# Reading a nanobody interface on RsfS

The target is the bacterial ribosomal silencing factor RsfS, from Pseudomonadota: MNTEQLLILVEKVLDEKKAKDIKILDVRHLSSITDFMIVASGNTDRQVNALTQHVIQQAKIHGHQPLGEEGSQVGEWALVDLGDIIVHVMQPRIRDFYQLEKLWNDMDKETLFQSAAG

The starting binder is this nanobody: QLQLQESGPGLVKPSETLSLTCTVSGGIRIAAGGVWSWIRQPPGKGLEWIGHIIIFLSTNYNPSLKNRVTISVDTSKNQFSLKLSSVTAADTAVYYCARIPPLGDEIDSRGQGTLVTVSS

Co-folded model of the target and the binder:
């Protein structure tokens, strides 16, 4: 499964399980070691866990063993590293607390990430 | 096992820029997530949060340092860096890089720290 197919799979999984505010971030111009970041929300710790575990399960079924996962058991902010794609699932208050997606509106993202533009 | 190591000059002249790099090894890729932070401890004082980056998503700085601080990332080298401009003797401290995992607000891993002295 290539990166584009994996991206479609992950977005479909999140949407089917009623994740909110799904954002897909193309980071290929900021990093050579990953291509996309997906951010999504679940309203409860149980929903965050369920979303995260379903992404992991579907990735494994399609031959993509995650490189790492964290936070799904607590269910406030979970991450899954799928290599070319990194998935964050979190409660909305975590997005607000850390002012997430602030860098998407900043003109100077490349100054903050010293990786060569892709 | 996740390891963080600070590196950079231990002596910086007043008015110049303090520059430190944190190298992350033995675990999760820096690009994958968490809150990658810089903190410092001036001699005889408590810990002071400088700022953090959540890779590709946000950067936040201590308001008292905001105009002088930049945190940046090199995902290919698995490193993140601190620049603190226009330093004075008040910026003399042990500087630590740290990670707060997505599980909560406790520091998961911290480097051993590096002393930076600001002196003419």
């Amino acid at each position: 499964m290539n990166t584009e197919q994996l991206l479609i799979l992950v977005e479909k999984v999140l949407d089917e399980k009623k994740a909110k505010d799904i954002k897909i971030l193309d980071v290929r111009h900021l990093s050579s070691i990953t291509d996309f970041m997906i951010v999504a929300s679940g309203n409860t710790d149980r929903q965050v866990n369920a979303l995260t575990q379903h992404v992991i399960q579907q990735a494994k079924i399609h031959g993509h063993q995650p490189l790492g996962e964290e936070g799904s058991q607590v269910g406030e902010w979970a991450l899954v590293d799928l290599g070319d794609i990194i998935v964050h699932v979190m409660q909305p208050r975590i997005r607000d607390f850390y002012q997430l997606e602030k860098l998407w509106n900043d003109m100077d993202k490349e100054t903050l990430f010293q990786s060569a533009a892709g | 096992q996740l390891q963080l190591q600070e590196s950079g000059p231990g002596l910086v002249k007043p008015s110049e820029t303090l520059s430190l790099t944190c190298t992350v090894s033995g675990g999760i890729r820096i690009a994958a997530g968490g809150v990658w932070s810089w903190i410092r401890q001036p001699p005889g004082k408590g810990l002071e949060w400088i700022g953090h980056i959540i890779i590709f998503l946000s950067t936040n700085y201590n308001p008292s340092l905001k105009n002088r601080v930049t945190i940046s990332v090199d995902t290919s080298k698995n490193q993140f860096s601190l620049k603190l401009s226009s330093v004075t003797a008040a910026d003399t401290a042990v500087y630590y890089c740290a990670r707060i995992p997505p599980l909560g607000d406790e520091i998961d891993s911290r480097g051993q720290g590096t002393l930076v002295t600001v002196s003419s």

The site spans several RsfS strands, which present hydrophobic residues such as M37, W77 and L79 alongside the acids E70 and D81. Target loops add V27 and L30 through T34, and a helix supplies Y98. Numbering runs sequentially along each chain and follows no antibody scheme.

Every structure and binding effect described here is a computed prediction, with nothing measured. Each step edits the nanobody and compares the result with the incumbent, the best design so far.

## CDR3 and the surface around target W77

What happens with A31S and L103G together? Binder A31, in CDR1, grazes target I33, M37 and I86, while binder L103, in CDR3, rests against target G71 and V74.

Predicted affinity is far higher, and both edits enter the incumbent. The pose shifts, G103 makes a backbone-to-backbone hydrogen bond with target W77, and the new serine makes only faint contact. Shedding the leucine may let the main chain approach RsfS, though this step cannot separate the edits.

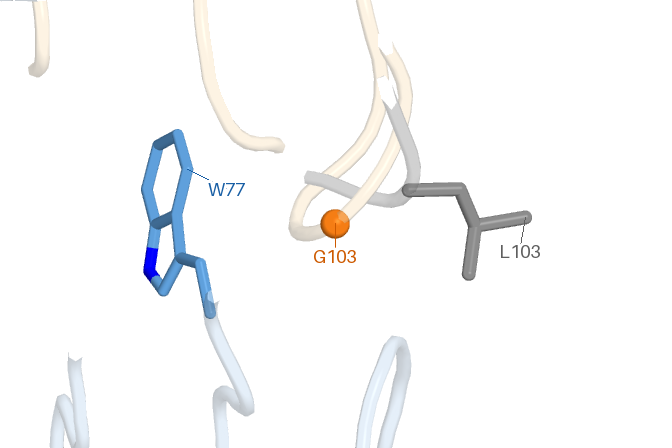
L103G beside target W77, with the old binder overlaid on the new pose, the old residue gray, the new one orange and target residues blue. Only one of the repeated predictions is pictured each time, with dashes for its possible hydrogen bonds; the text follows the consensus of the predictions, so the two can differ.

How does P102R fare? Binder P102, next to the new glycine, sits against target E70, W77 and L79.

It scores far below the incumbent, and the model cannot place the binder reliably. Proline's compact ring probably both fits this surface and holds CDR3 in shape.

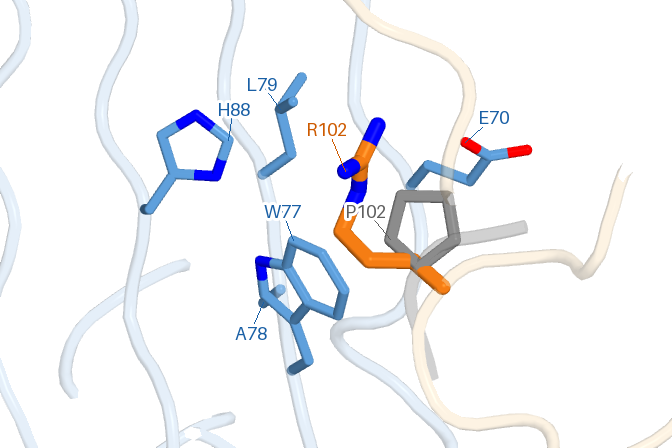
P102R with target E70, W77, L79 and H88.

What about R29T with P102K? Besides replacing the same proline, this removes a CDR1 arginine that lies against target L67, forms a salt bridge with D81 and hydrogen-bonds to the G83 backbone.

The variant is predicted to bind far worse, and no dependable pose emerges. Threonine lacks arginine's reach and charge, and lysine lacks proline's rigidity, so either edit could be responsible.

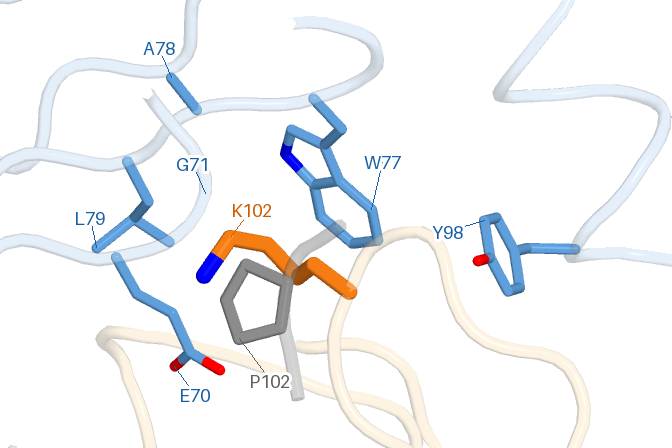
P102K with target E70, W77, L79 and Y98.

Where does I54Y with P102M land? Binder I54, in CDR2, touches target W77 and Y98, sharing the tryptophan with binder P102.

By the model, this pair is far less likely to bind, and its placement is too uncertain to read. Hydrophobicity alone may not replace proline, but the bulkier tyrosine is an equally possible cause.

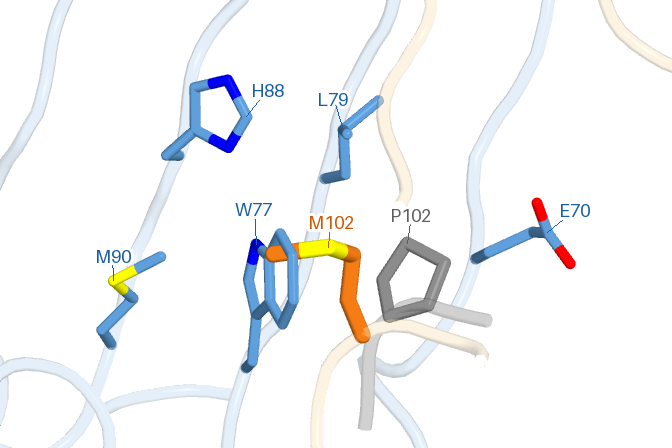
P102M, overlaid on the earlier pose, with target E70, W77 and L79.

## CDR2 and its neighbouring loops

What do H52F and I55V do? In CDR2, H52 leans on the target's L103, and I55 just brushes target M37.

The pair scores above the incumbent and replaces it. In a shifted pose, F52 meets target Y98 and binder A32 gains contact with target I86, while V55 stays marginal. A nonpolar ring plausibly suits the tyrosine, although neither edit is tested alone.

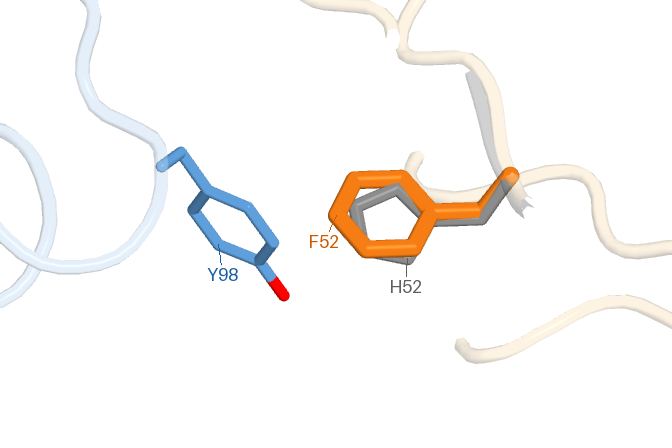
H52F beside target Y98, with the old binder overlaid on the new pose.

How does the design respond to F56V and P101R? Binder F56 nestles among target V27, L30, S31 and M37, whereas binder P101 only skims target E70.

Predicted affinity is far lower. Valine keeps V27 and M37 but no longer reaches L30 or S31, and the arginine forms no salt bridge with E70. Poorer coverage of a hydrophobic patch is a likely cost, and CDR3 may also miss the proline's stiffness.

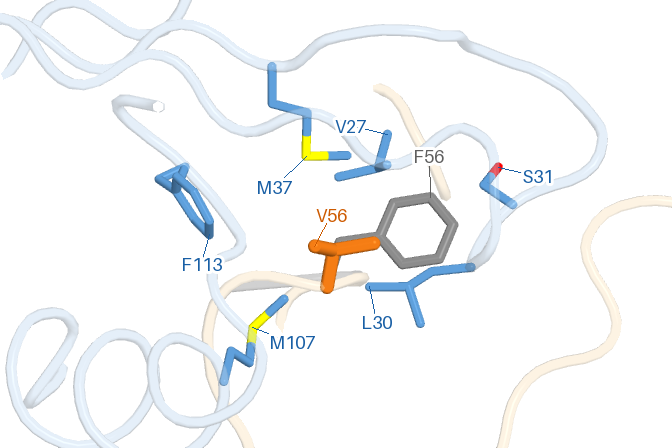
F56V with target V27, L30, S31 and M37.

Does Y61W change anything? Binder Y61, in CDR2, has no consistent partner on RsfS.

The variant scores about level with the incumbent, which stays. Tryptophan only grazes target L112, suggesting that this position lies at the margin of the interface.

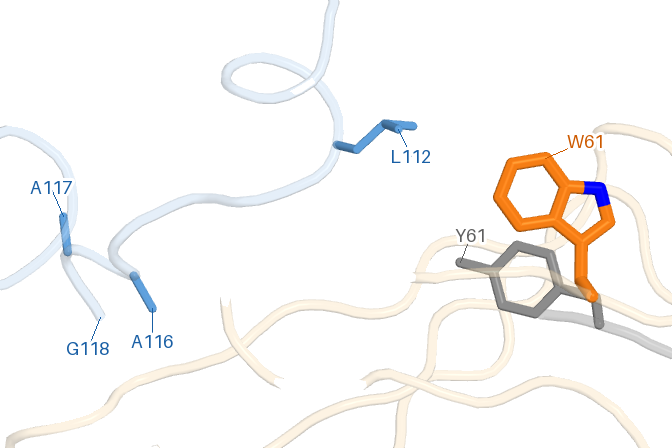
Y61W with target L112, A116, A117 and G118.

What comes of Y61F with G103F? Binder Y61 has no steady contact, while G103 holds the backbone hydrogen bond to target W77.

This design is predicted to bind worse. The pose shifts and F103 lies against target E70 and V74, but the backbone bond is gone, and F61 finds no partner. Both leucine and phenylalanine at 103 lack that bond, which suggests that a bulky side chain obstructs it.

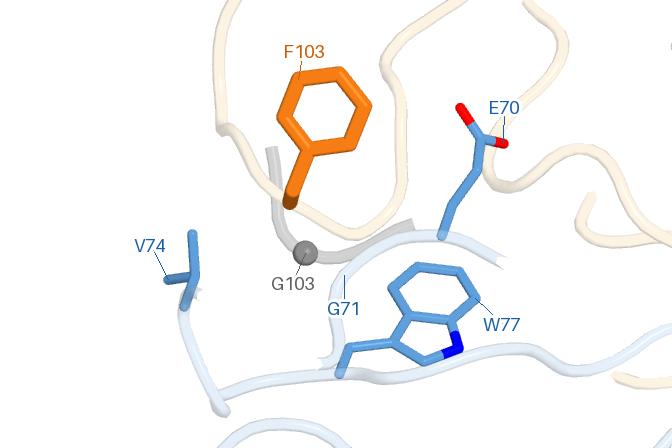
G103F with target E70, G71, V74 and W77.

And Y61W combined with P102R? These replace the binder's unengaged tyrosine and the proline seated on target E70, W77 and L79.

The combination scores far below the incumbent. W61 stays unengaged, R102 merely brushes target Y98 in a shifted pose, and binder G103 trades its bond to target W77 for one to Y98. Since Y61W alone changes little, the arginine is the likely cause.

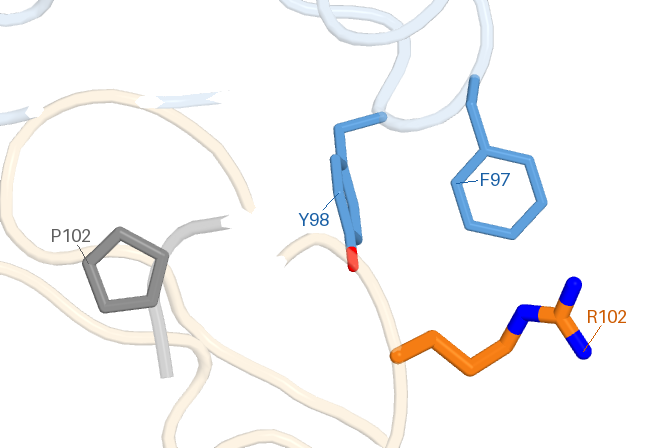
P102R with target F97 and Y98, the old binder overlaid on the new pose.

What if G34F adds a ring to CDR1 while F56G takes one from CDR2? Binder G34 lightly touches target W77 and L79, and F56 covers target V27, L30, S31 and M37.

The model rates binding as far less likely. F34 settles against target W77, but G56 hardly touches RsfS. The new contact apparently cannot make up for the uncovered patch, and replacing glycine at 34 may carry its own cost.

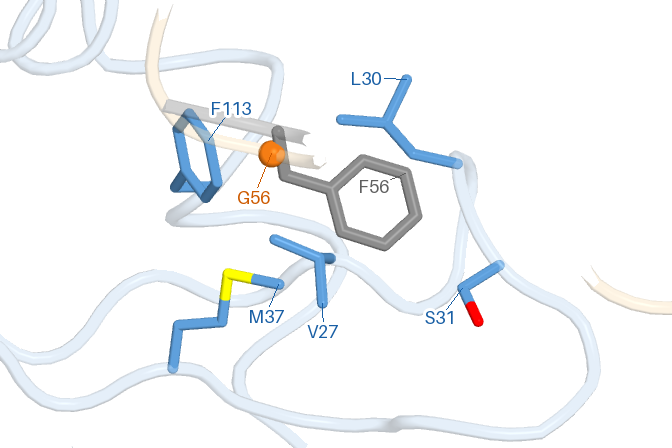
F56G with target V27, L30, S31 and M37.

## CDR1, CDR3 and the target's acids

What does S31A, a return to the starting residue, do? The binder's S31 currently hydrogen-bonds to target T34.

Predicted affinity is higher, and alanine joins the incumbent. It makes light contact with target I33, T34, M37 and I86. In these mostly nonpolar surroundings, a hydroxyl may cost more to strip of water than its hydrogen bond repays. This also points to L103G as the useful edit of the first step.

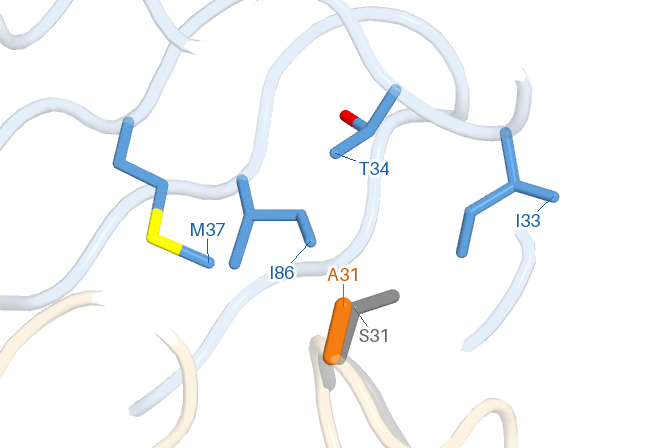
S31A with target I33, T34, M37 and I86.

How do R29Y and P102K fare together? Binder R29 pairs with target D81 and bonds to the backbones of I33 and G83, while binder P102 rests on target E70, W77 and L79.

They score far below the incumbent, with no trustworthy pose to inspect. Tyrosine cannot make the salt bridge, though losing the proline might be enough by itself.

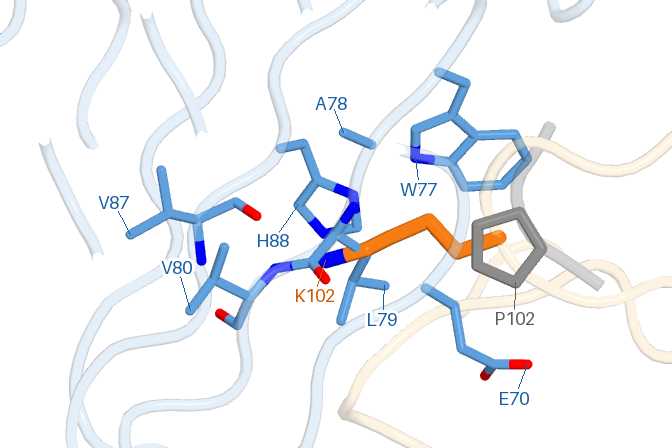
P102K, overlaid on the earlier pose, with target E70, W77, L79 and H88.

What does P102R do alone in the current incumbent? The proline still contacts target E70, W77 and L79.

The variant is predicted to bind far worse. Here arginine keeps those contacts and even adds a salt bridge to E70, but binder G103 loses its backbone bond to target W77. The loop shape that proline supports seems to matter more than an extra charge pair.

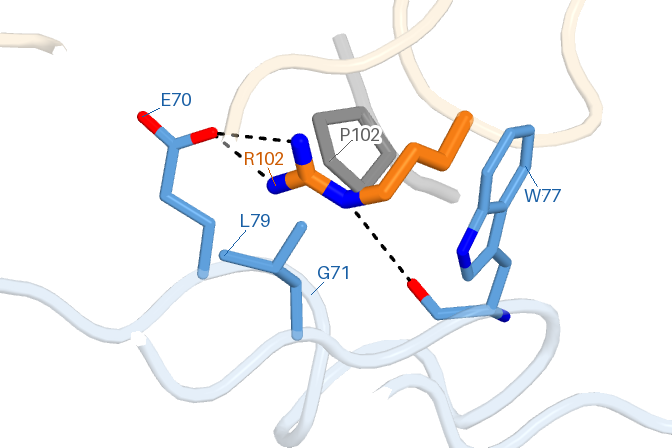
P102R with target E70, G71, W77 and L79.

What about D105G, farther along CDR3? Binder D105 makes no lasting contact with the target.

Predicted affinity is essentially unchanged, and the edit is not kept. Glycine finds no partner either, so the interface appears indifferent to this swap.

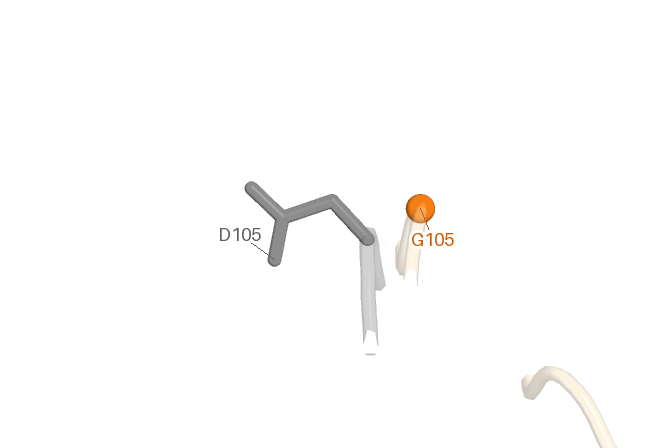
D105G, with no target residue near enough to draw.

## Side chains facing the target's strands

Where do L57W and R99K lead? Binder L57 fits against target L25, M37, V39 and H88, and binder R99 forms a salt bridge with target E70.

By the model, the result is far less likely to bind. Lysine preserves the bridge and tryptophan keeps the leucine's partners except H88, but the bond from binder G103 to target W77 disappears. Either the larger ring or the shorter cation could disturb the fit.

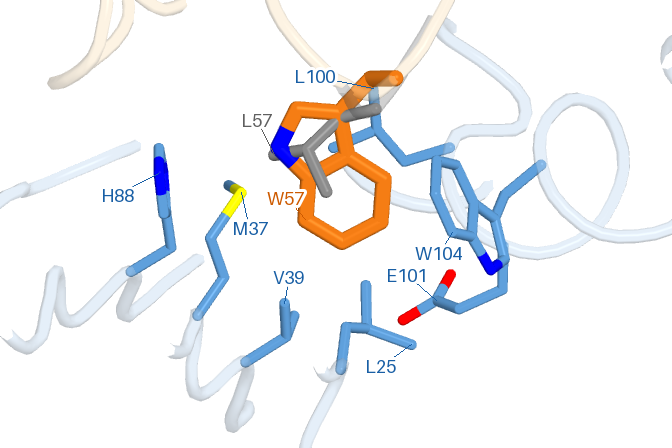
L57W with target L25, M37, V39 and H88.

What is the effect of G34A with I54V, each a one-carbon change? Binder G34 skims target W77 and L79, and I54 spans target W77 and Y98.

This variant scores far below the incumbent. A34 still makes only slight contact, V54 loses target Y98, and binder G103 loses its backbone bond. Valine may be too short, or position 34 may need glycine's backbone freedom.

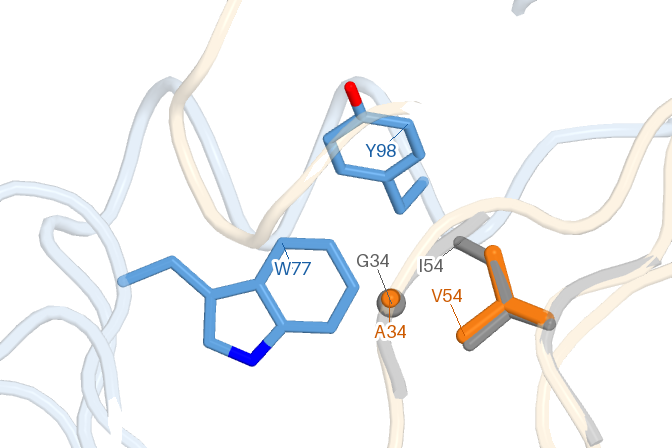
I54V and G34A with target W77 and Y98, the old binder overlaid on the new pose.

Does I28V make a difference? Binder I28, in CDR1, has only a glancing contact with target E70.

It is predicted to bind about as well, so the incumbent stands. Valine has no steady contact, and there is probably little here to lose.

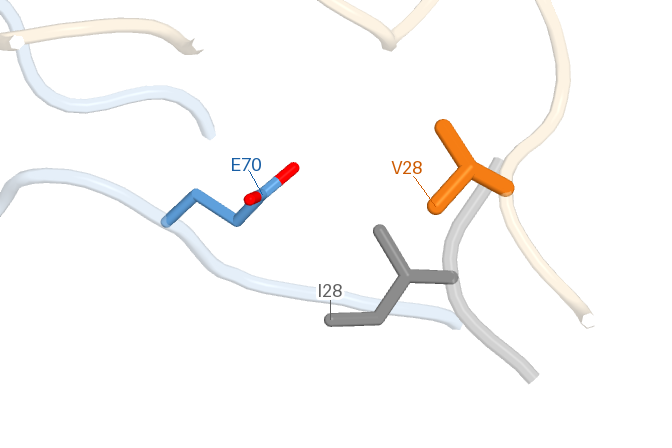
I28V with target E70.

What happens with A31V and A32L? Binder A31 lightly touches target I33, T34, M37 and I86, while A32 sits against target D81 and I86.

Predicted affinity is far lower. V31 presses on target I33, T34 and I86, and L32 on target L79 and D81. However, hydrogen bonds vanish between binder R29 and target G83, and between framework T75 and target S31. The added bulk may push these polar partners out of alignment.

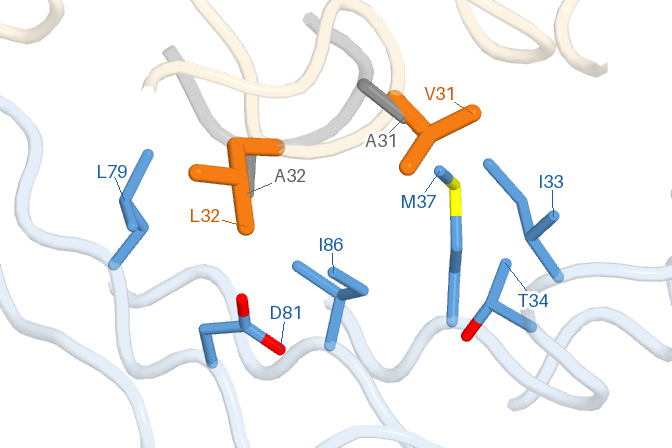
A31V and A32L with target I33, T34, L79, D81 and I86.

## The whole interface

The best design carries H52F, I55V and L103G, and is predicted to bind far better than the start, with a confidently modelled interface.

Its sequence is: QLQLQESGPGLVKPSETLSLTCTVSGGIRIAAGGVWSWIRQPPGKGLEWIGFIIVFLSTNYNPSLKNRVTISVDTSKNQFSLKLSSVTAADTAVYYCARIPPGGDEIDSRGQGTLVTVSS

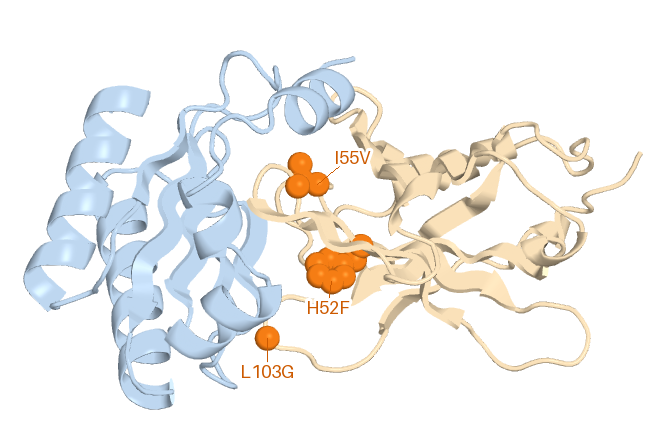
The final complex, with RsfS pale blue, the binder pale orange and side chains that differ from the start as orange spheres.

In CDR3, the predictions favor proline at 102, lying on target E70, W77 and L79, followed by glycine at 103, whose backbone bonds to W77. Every variant that replaces the proline or is seen to lose that bond scores lower.

In CDR2, they favor fitted hydrophobic side chains: F52 against target Y98, I54 across target W77 and Y98, a large ring at 56 over target V27, L30 and M37, and leucine at 57 on the strands. Most of this evidence comes from paired edits, so individual contributions remain uncertain.

Elsewhere, the favored design meets target D81 and E70 with binder R29 and R99, and keeps binder positions 31, 32 and 34 small, with alanine preferred to serine at 31. The single edits at 28, 61 and 105 change little. The predictions argue against crowding CDR1, shrinking the hydrophobic residues at 54 and 56, or gaining a side-chain contact at the expense of CDR3's backbone fit.